Designing a nanobody against a Pseudochrobactrum DUF736 protein

The target is a DUF736 domain-containing protein from Pseudochrobactrum, and the sequence used may be just one domain of it. The binding site spans several strands and nearby loops.

Target sequence: MKNVTNFIKFESDNIETSTGEGRISTLTHDLEITVMPVTNPKSDKTPSHRIYAKSPAGFKIPVGGIWKNKSQQNKDYFSVTLKGIEFRANLGRFPEQDDESLQAIIEWD

Starting nanobody (VHH) sequence: QVQLVESGGGLVQVGGSLRLSCVVSGSVSNMELMGWYRQAPGKRREMVADILSSGTAFYAGSVKGRFTISRDNAKKTSYLQMNNVKPEDTGVYYCRLIDGELYWGQGTQVTVSS

In silico complex, binder last:
Amino acid sequence: MKNVTNFIKFESDNIETSTGEGRISTLTHDLEITVMPVTNPKSDKTPSHRIYAKSPAGFKIPVGGIWKNKSQQNKDYFSVTLKGIEFRANLGRFPEQDDESLQAIIEWD
Amino acid sequence: QVQLVESGGGLVQVGGSLRLSCVVSGSVSNMELMGWYRQAPGKRREMVADILSSGTAFYAGSVKGRFTISRDNAKKTSYLQMNNVKPEDTGVYYCRLIDGELYWGQGTQVTVSS
């Protein structure tokens, strides 16, 4: 069984347009996150989602983004980055579950 | 090490109610996502309900309005309240935990009789 420690649970199987909640845990950070889709992009450089975490005072702070990309085989995939941290990952199918709304966050090698 | 033990399964009449429990034993951190899946004979295991450590709950469309997932973090337990059960709810119900790793229980049988 693959060890999957980070994830986003989206509100629906259409993740591109859905909000989500999840966790990004690294050696130095443990972030409970909210993911909000971008509905009115100002440019083609706009992410598909913005990632937020709560400050100690409870304020929603932008901490990163999710981007829709094309692979070399011309297939869609979603990448995840965080502000000011070397964290690069893709969203992927969570193993052993037929549930598109549950996405694993899989760090690049 | 980490073990998930389901209980509360059994025979229930159509339209009746049943409450499933899943107790987590062993060393866990925040139990970020607890959930219930089910598998009917000849079918794939399907999501029924999920609940985040925040308390936010998610449901499969087929059970929304009839089932309620909840959790008691102090007891390391999740519950699935099944109301107004239908024959299609028959199956083995598995508790699932994401806490660093993915864990499954061994399952509890729910059989809805007419």

Residues are numbered sequentially along each chain, without an antibody numbering scheme. On the target, the starting design meets a hydrophobic patch of Phe7, Phe94 and Leu102, the charged residues Lys9, Glu11, Glu21 and Arg23, and a polar loop containing Glu96, Gln97 and Asp99. The binder uses all three of its variable loops (CDRs) and part of its framework.

All structures and outcomes here are a structural model's predictions, plausible but never checked by measurement. Each candidate is made from the current lead, the best design so far, and compared with it.

1. Problem: What does F58L, in the binder's CDR2, do to the starting design? Solution: The candidate ranks worse. Phe58 lies against the target's Lys9 and Glu11, whereas Leu58 meets the target's Phe7, Phe94 and Leu102 in a different binding pose. The flat ring may help hold the original arrangement. The starting design remains the current lead.

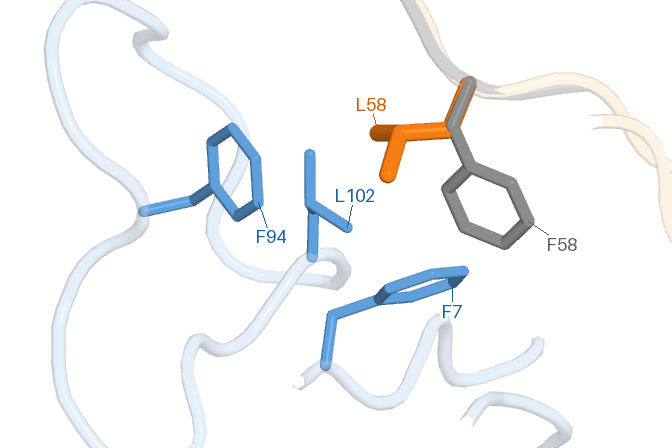
F58L with target Phe7, Phe94 and Leu102, the old binder overlaid on the new pose; close-ups show old side chains in gray, new ones in orange and target residues in blue. Dashes in these pictures mark polar contacts in a single prediction; the text goes by what most predictions agree on, which may be fewer bonds.

2. Problem: How does the binder respond to D50Q in CDR2 with G100N in CDR3? Solution: The pair is predicted to be very harmful, and the model cannot place the binder reliably. Binder Asp50 forms a salt bridge with target Lys9, which neutral glutamine cannot reproduce. Binder Gly100 only grazes target Asn3, Val4, Thr5 and Arg23, but asparagine needs more room. Either mutation could be responsible, and neither is kept.

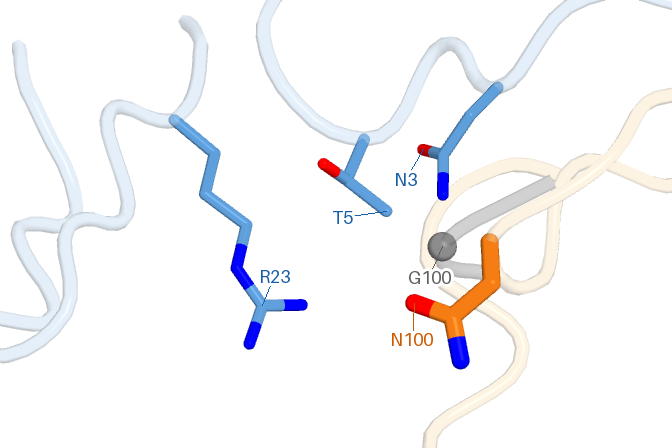
G100N, shown with target Asn3, Thr5 and Arg23.

3. Problem: What follows from adding a hydroxyl to the binder's ring with F58Y? Solution: By the model, this candidate is far less likely to bind. Phenylalanine's contact with target Lys9 and Glu11 gives way to an uncertain pose. The old contacts do not explain so large an effect from so small a change, and Phe58 stays.

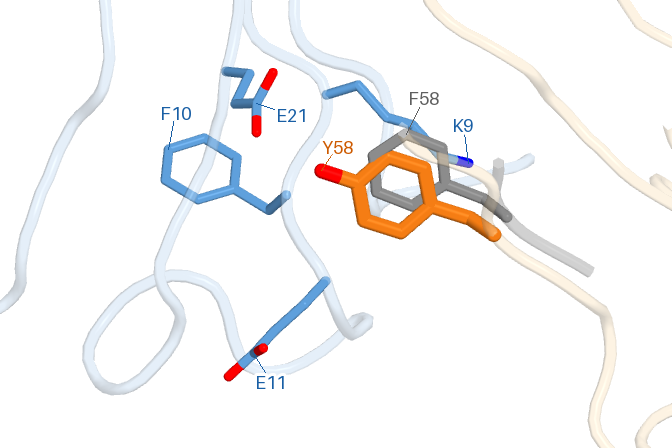
F58Y, shown with target Lys9, Phe10, Glu11 and Glu21.

4. Problem: How does F58Y fare when combined with G100F in CDR3? Solution: It ranks far worse than the current lead, with no dependable pose. A bulky ring now replaces the glycine that skims target Thr5 and Arg23. Since F58Y alone already does this much damage, we learn only that G100F does not rescue it. Both are dropped.

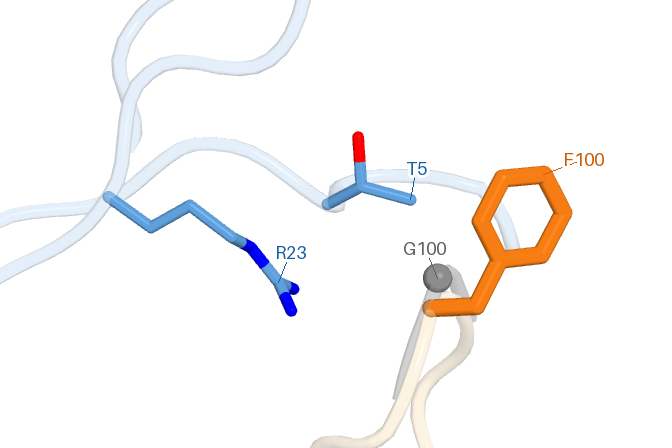
G100F, shown with target Thr5 and Arg23.

5. Problem: What happens when the CDR2 neighbors change together, as L52Y and S53G? Solution: Predicted affinity decreases sharply, and no convincing complex emerges. Binder Leu52 rests on target Phe7 and Glu21, while binder Ser53 only brushes target Glu32. Tyrosine may crowd the site, or glycine may loosen the loop. The current lead is unchanged.

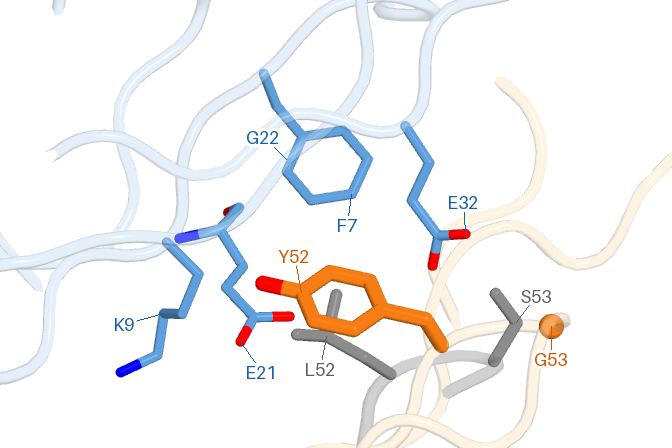
L52Y and S53G, shown with target Phe7, Lys9, Glu21 and Glu32.

6. Problem: What is the effect of L33I in CDR1 with I98P in CDR3? Solution: The candidate ranks far worse, and its placement is unresolved. Both original residues cover target Phe7, with binder Leu33 also reaching target Leu102 and binder Ile98 reaching target Phe94. Isoleucine branches closer to the backbone than leucine, and proline constrains the backbone, so either could spoil this hydrophobic fit. Neither carries forward.

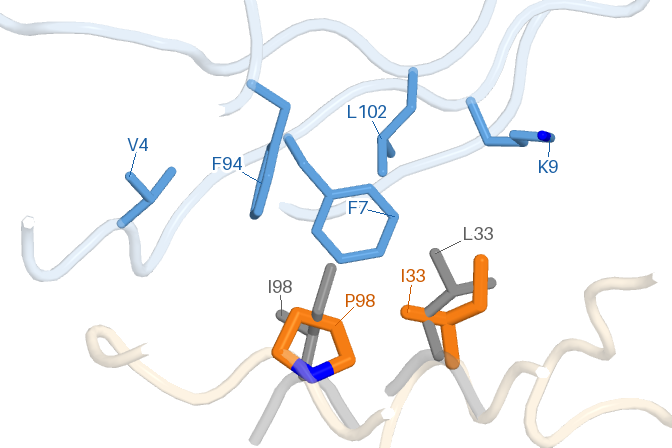
L33I and I98P overlaid on the earlier design's pose, with target Phe7, Phe94 and Leu102.

7. Problem: What comes of removing side chains with L33G in CDR1 and L102G in CDR3? Solution: This is predicted to be harmful. Binder Leu33 originally touches target Phe7 and Leu102, and binder Leu102 touches target Phe94. In the candidate's altered pose, Gly33 and Gly102 make backbone hydrogen bonds to target Glu32 and Asp30, respectively. These seem a poor exchange for hydrophobic contact, so both leucines stay.

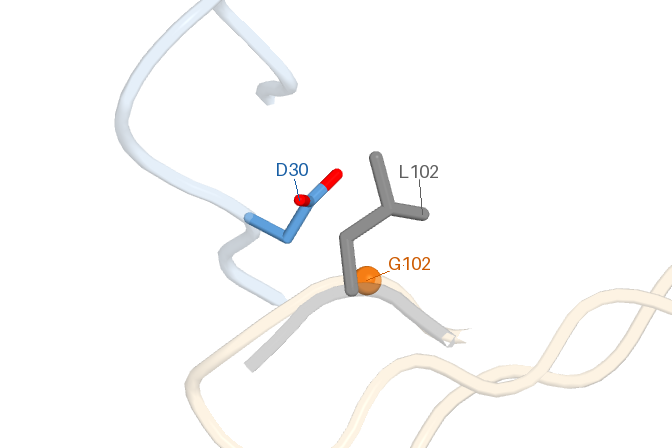
L102G with target Asp30, the old binder overlaid on the new pose.

8. Problem: How do the aromatic mutations L33F in CDR1 and R96Y in CDR3 perform? Solution: The model finds binding much less likely and settles on no pose. Phenylalanine may be too large for binder Leu33's place beside target Phe7 and Leu102. Tyrosine also replaces the arginine that hydrogen-bonds to target Gln97. Their effects cannot be separated, and both are discarded.

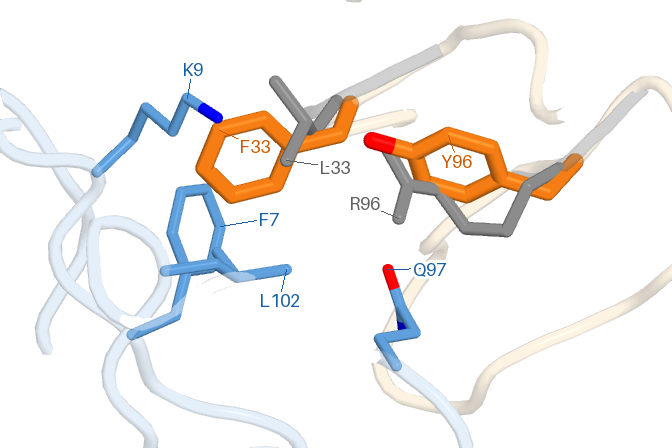
L33F and R96Y overlaid on the earlier design's pose, with target Phe7, Gln97 and Leu102.

9. Problem: Where do T56R in CDR2 and I98L in CDR3 leave the design? Solution: The candidate ranks better. Binder Thr56 hydrogen-bonds to target Glu21, whereas the longer, positive Arg56 forms salt bridges with both Glu11 and Glu21. Binder Leu98 keeps isoleucine's contacts with target Phe7 and Phe94. Elsewhere, binder Phe58 gains contact with target Phe10, while binder Leu33 loses target Phe7. Charge pairing is a plausible source of the gain, but neither mutation is tested alone. Both enter the current lead.

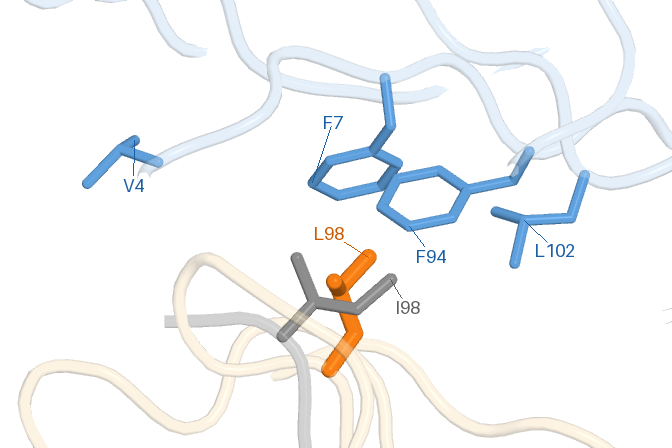
I98L, shown with target Val4, Phe7, Phe94 and Leu102.

10. Problem: What does N30R, in CDR1, do to the current lead? Solution: Predicted affinity increases. Binder Asn30 has no lasting contact with the target, but arginine reaches target Asp30 and forms a salt bridge. Binder Arg56 also gains a hydrogen bond to target Thr19. The long, positive side chain appears to extend the interface to an unused acidic residue. N30R joins T56R and I98L in the current lead.

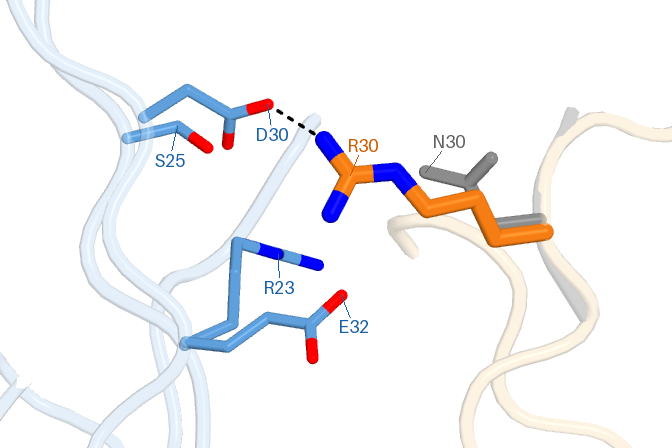
N30R, shown with target Arg23, Ser25, Asp30 and Glu32.

11. Problem: How does an aromatic ring in CDR3, from L98F, compare with leucine? Solution: The mutation is predicted to be harmful. Binder Leu98 sits against target Phe7, Phe94 and Leu102, while Phe98 keeps the phenylalanines but trades Leu102 for Thr5. Binder Asp99 loses its salt bridge and backbone hydrogen bond to target Lys2, and binder Arg56 loses its bond to target Thr19. The larger ring may shift the loop, and Leu98 stays.

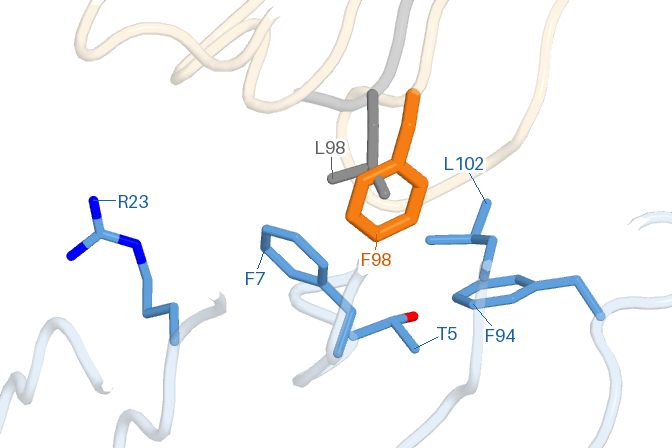
L98F, shown with target Thr5, Phe7, Phe94 and Leu102.

12. Problem: What if an acidic group moves within CDR2, through D50Q and F58E? Solution: This candidate ranks far worse and has no trustworthy pose. It gives up binder Asp50's salt bridge to target Lys9 and the ring that covers target Lys9, Phe10 and Glu11. Binder Glu58 might also repel target Glu11. D50Q is again paired with another mutation, so its own cost is unknown. Neither is adopted.

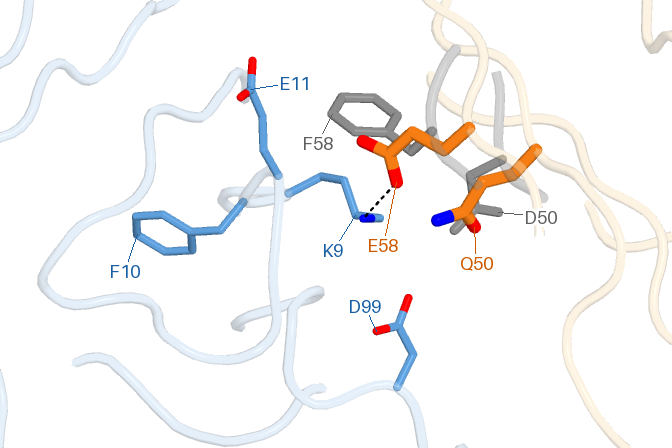
F58E and D50Q, shown with target Lys9, Phe10, Glu11 and Asp99.

13. Problem: What is the result of reshaping CDR2 with L52I and F58P? Solution: Predicted affinity decreases greatly. Binder Ile52 touches target Lys9 in place of leucine's partners, Phe7 and Glu21. Binder Pro58 keeps target Lys9 and Glu11 but loses Phe10, and binder Arg56 loses its bonds to target Glu21 and Thr19. A new salt bridge from binder Arg96 to target Asp99 apparently cannot offset the disturbance. The current lead stands.

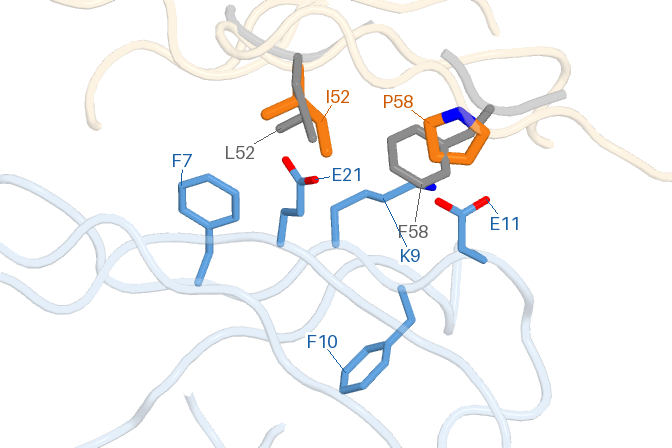
F58P and L52I, shown with target Phe7, Lys9, Phe10, Glu11 and Glu21.

14. Problem: How does the larger ring of F58W fare in CDR2? Solution: By the model, it makes binding less likely. Tryptophan still meets target Lys9 and Glu11 but misses Phe10, and binder Arg56 loses its hydrogen bond to target Thr19. Smaller and larger replacements have now both ranked below phenylalanine, suggesting that its particular shape matters. Phe58 is retained.

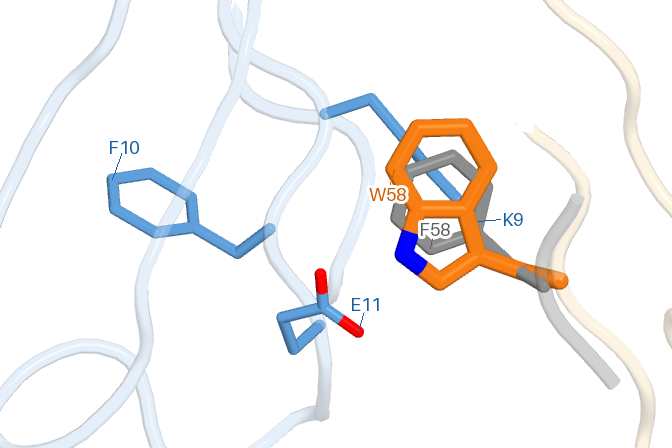
F58W, shown with target Lys9, Phe10 and Glu11.

15. Problem: What does the polar substitution L33Q do in CDR1? Solution: It is predicted to be very harmful, leaving the binder's position uncertain. In the current lead, Leu33 nestles against target Lys9 and Leu102. An amide is probably a poor match for a spot suited to a nonpolar side chain. Isoleucine and phenylalanine appear here only in paired mutations, so whether another hydrophobic residue could serve is unsettled. Leu33 stays.

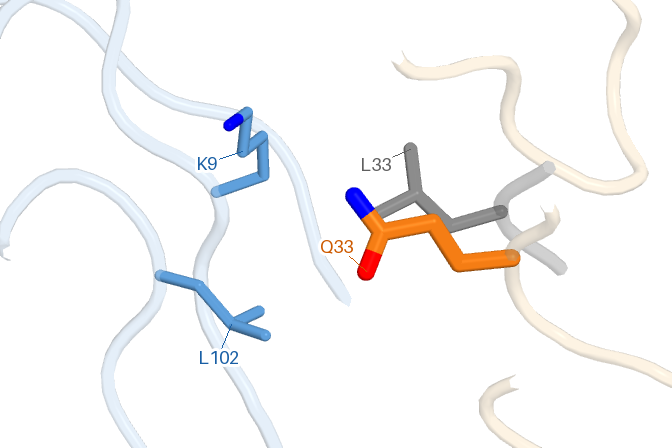
L33Q, shown with target Lys9 and Leu102.

16. Problem: What happens when E32Q removes a charge from CDR1? Solution: The candidate ranks far worse. Binder Glu32 touches target Phe7 and forms a salt bridge with target Arg23. Glutamine touches both but cannot form the bridge, and binder Asp99 loses its backbone hydrogen bond to target Lys2. Because the two side chains are so similar in shape, the negative charge is probably what matters. Glu32 is kept.

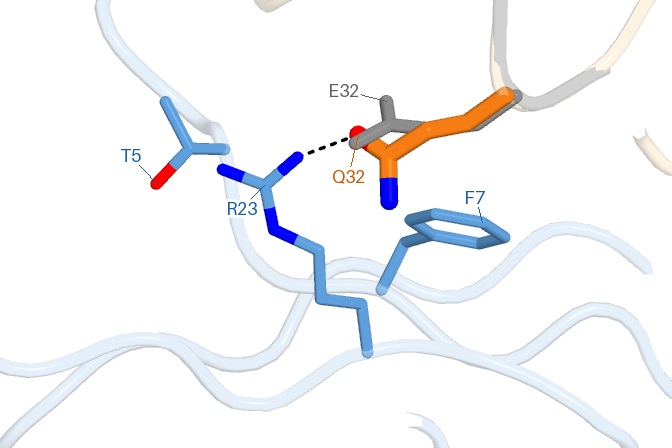
E32Q, shown with target Thr5, Phe7 and Arg23.

The best design overall is candidate 10, carrying N30R, T56R and I98L. It ranks far better than the starting design, and the model is moderately confident in its interface.

Final sequence: QVQLVESGGGLVQVGGSLRLSCVVSGSVSRMELMGWYRQAPGKRREMVADILSSGRAFYAGSVKGRFTISRDNAKKTSYLQMNNVKPEDTGVYYCRLLDGELYWGQGTQVTVSS

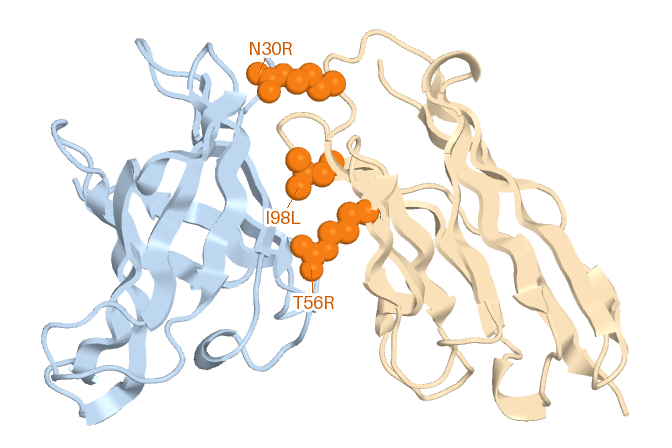
The whole final complex, with the target in pale blue, the binder in pale orange and side chains that differ from the start as orange spheres.

What does this target want from a binder? The predictions favor nonpolar side chains of moderate size over the target's Phe7, Phe94 and Leu102, supplied by binder leucines 33, 52, 98 and 102. At binder position 58, they favor phenylalanine, lying along target Lys9, Phe10 and Glu11.

Around these contacts, they favor complementary charges. The clearest cases are binder Glu32 opposite target Arg23 and binder Arg30 opposite target Asp30. Binder Arg56 between target Glu11 and Glu21, and binder Asp50 opposite target Lys9, fit the same pattern, though neither is tested alone. The final model also has binder Asp99 and Gly100 bonding to target Lys2 and Thr5, and binder Tyr37, Arg44 and Arg96 engaging the target's loop from Gln97 to Asp99.

The predictions argue against neutralizing binder Glu32, putting polar glutamine at 33, enlarging Leu98 to phenylalanine, or replacing Phe58, even with another aromatic residue. Glycine and proline substitutions at the hydrophobic contacts also call for caution, although that evidence comes only from paired mutations.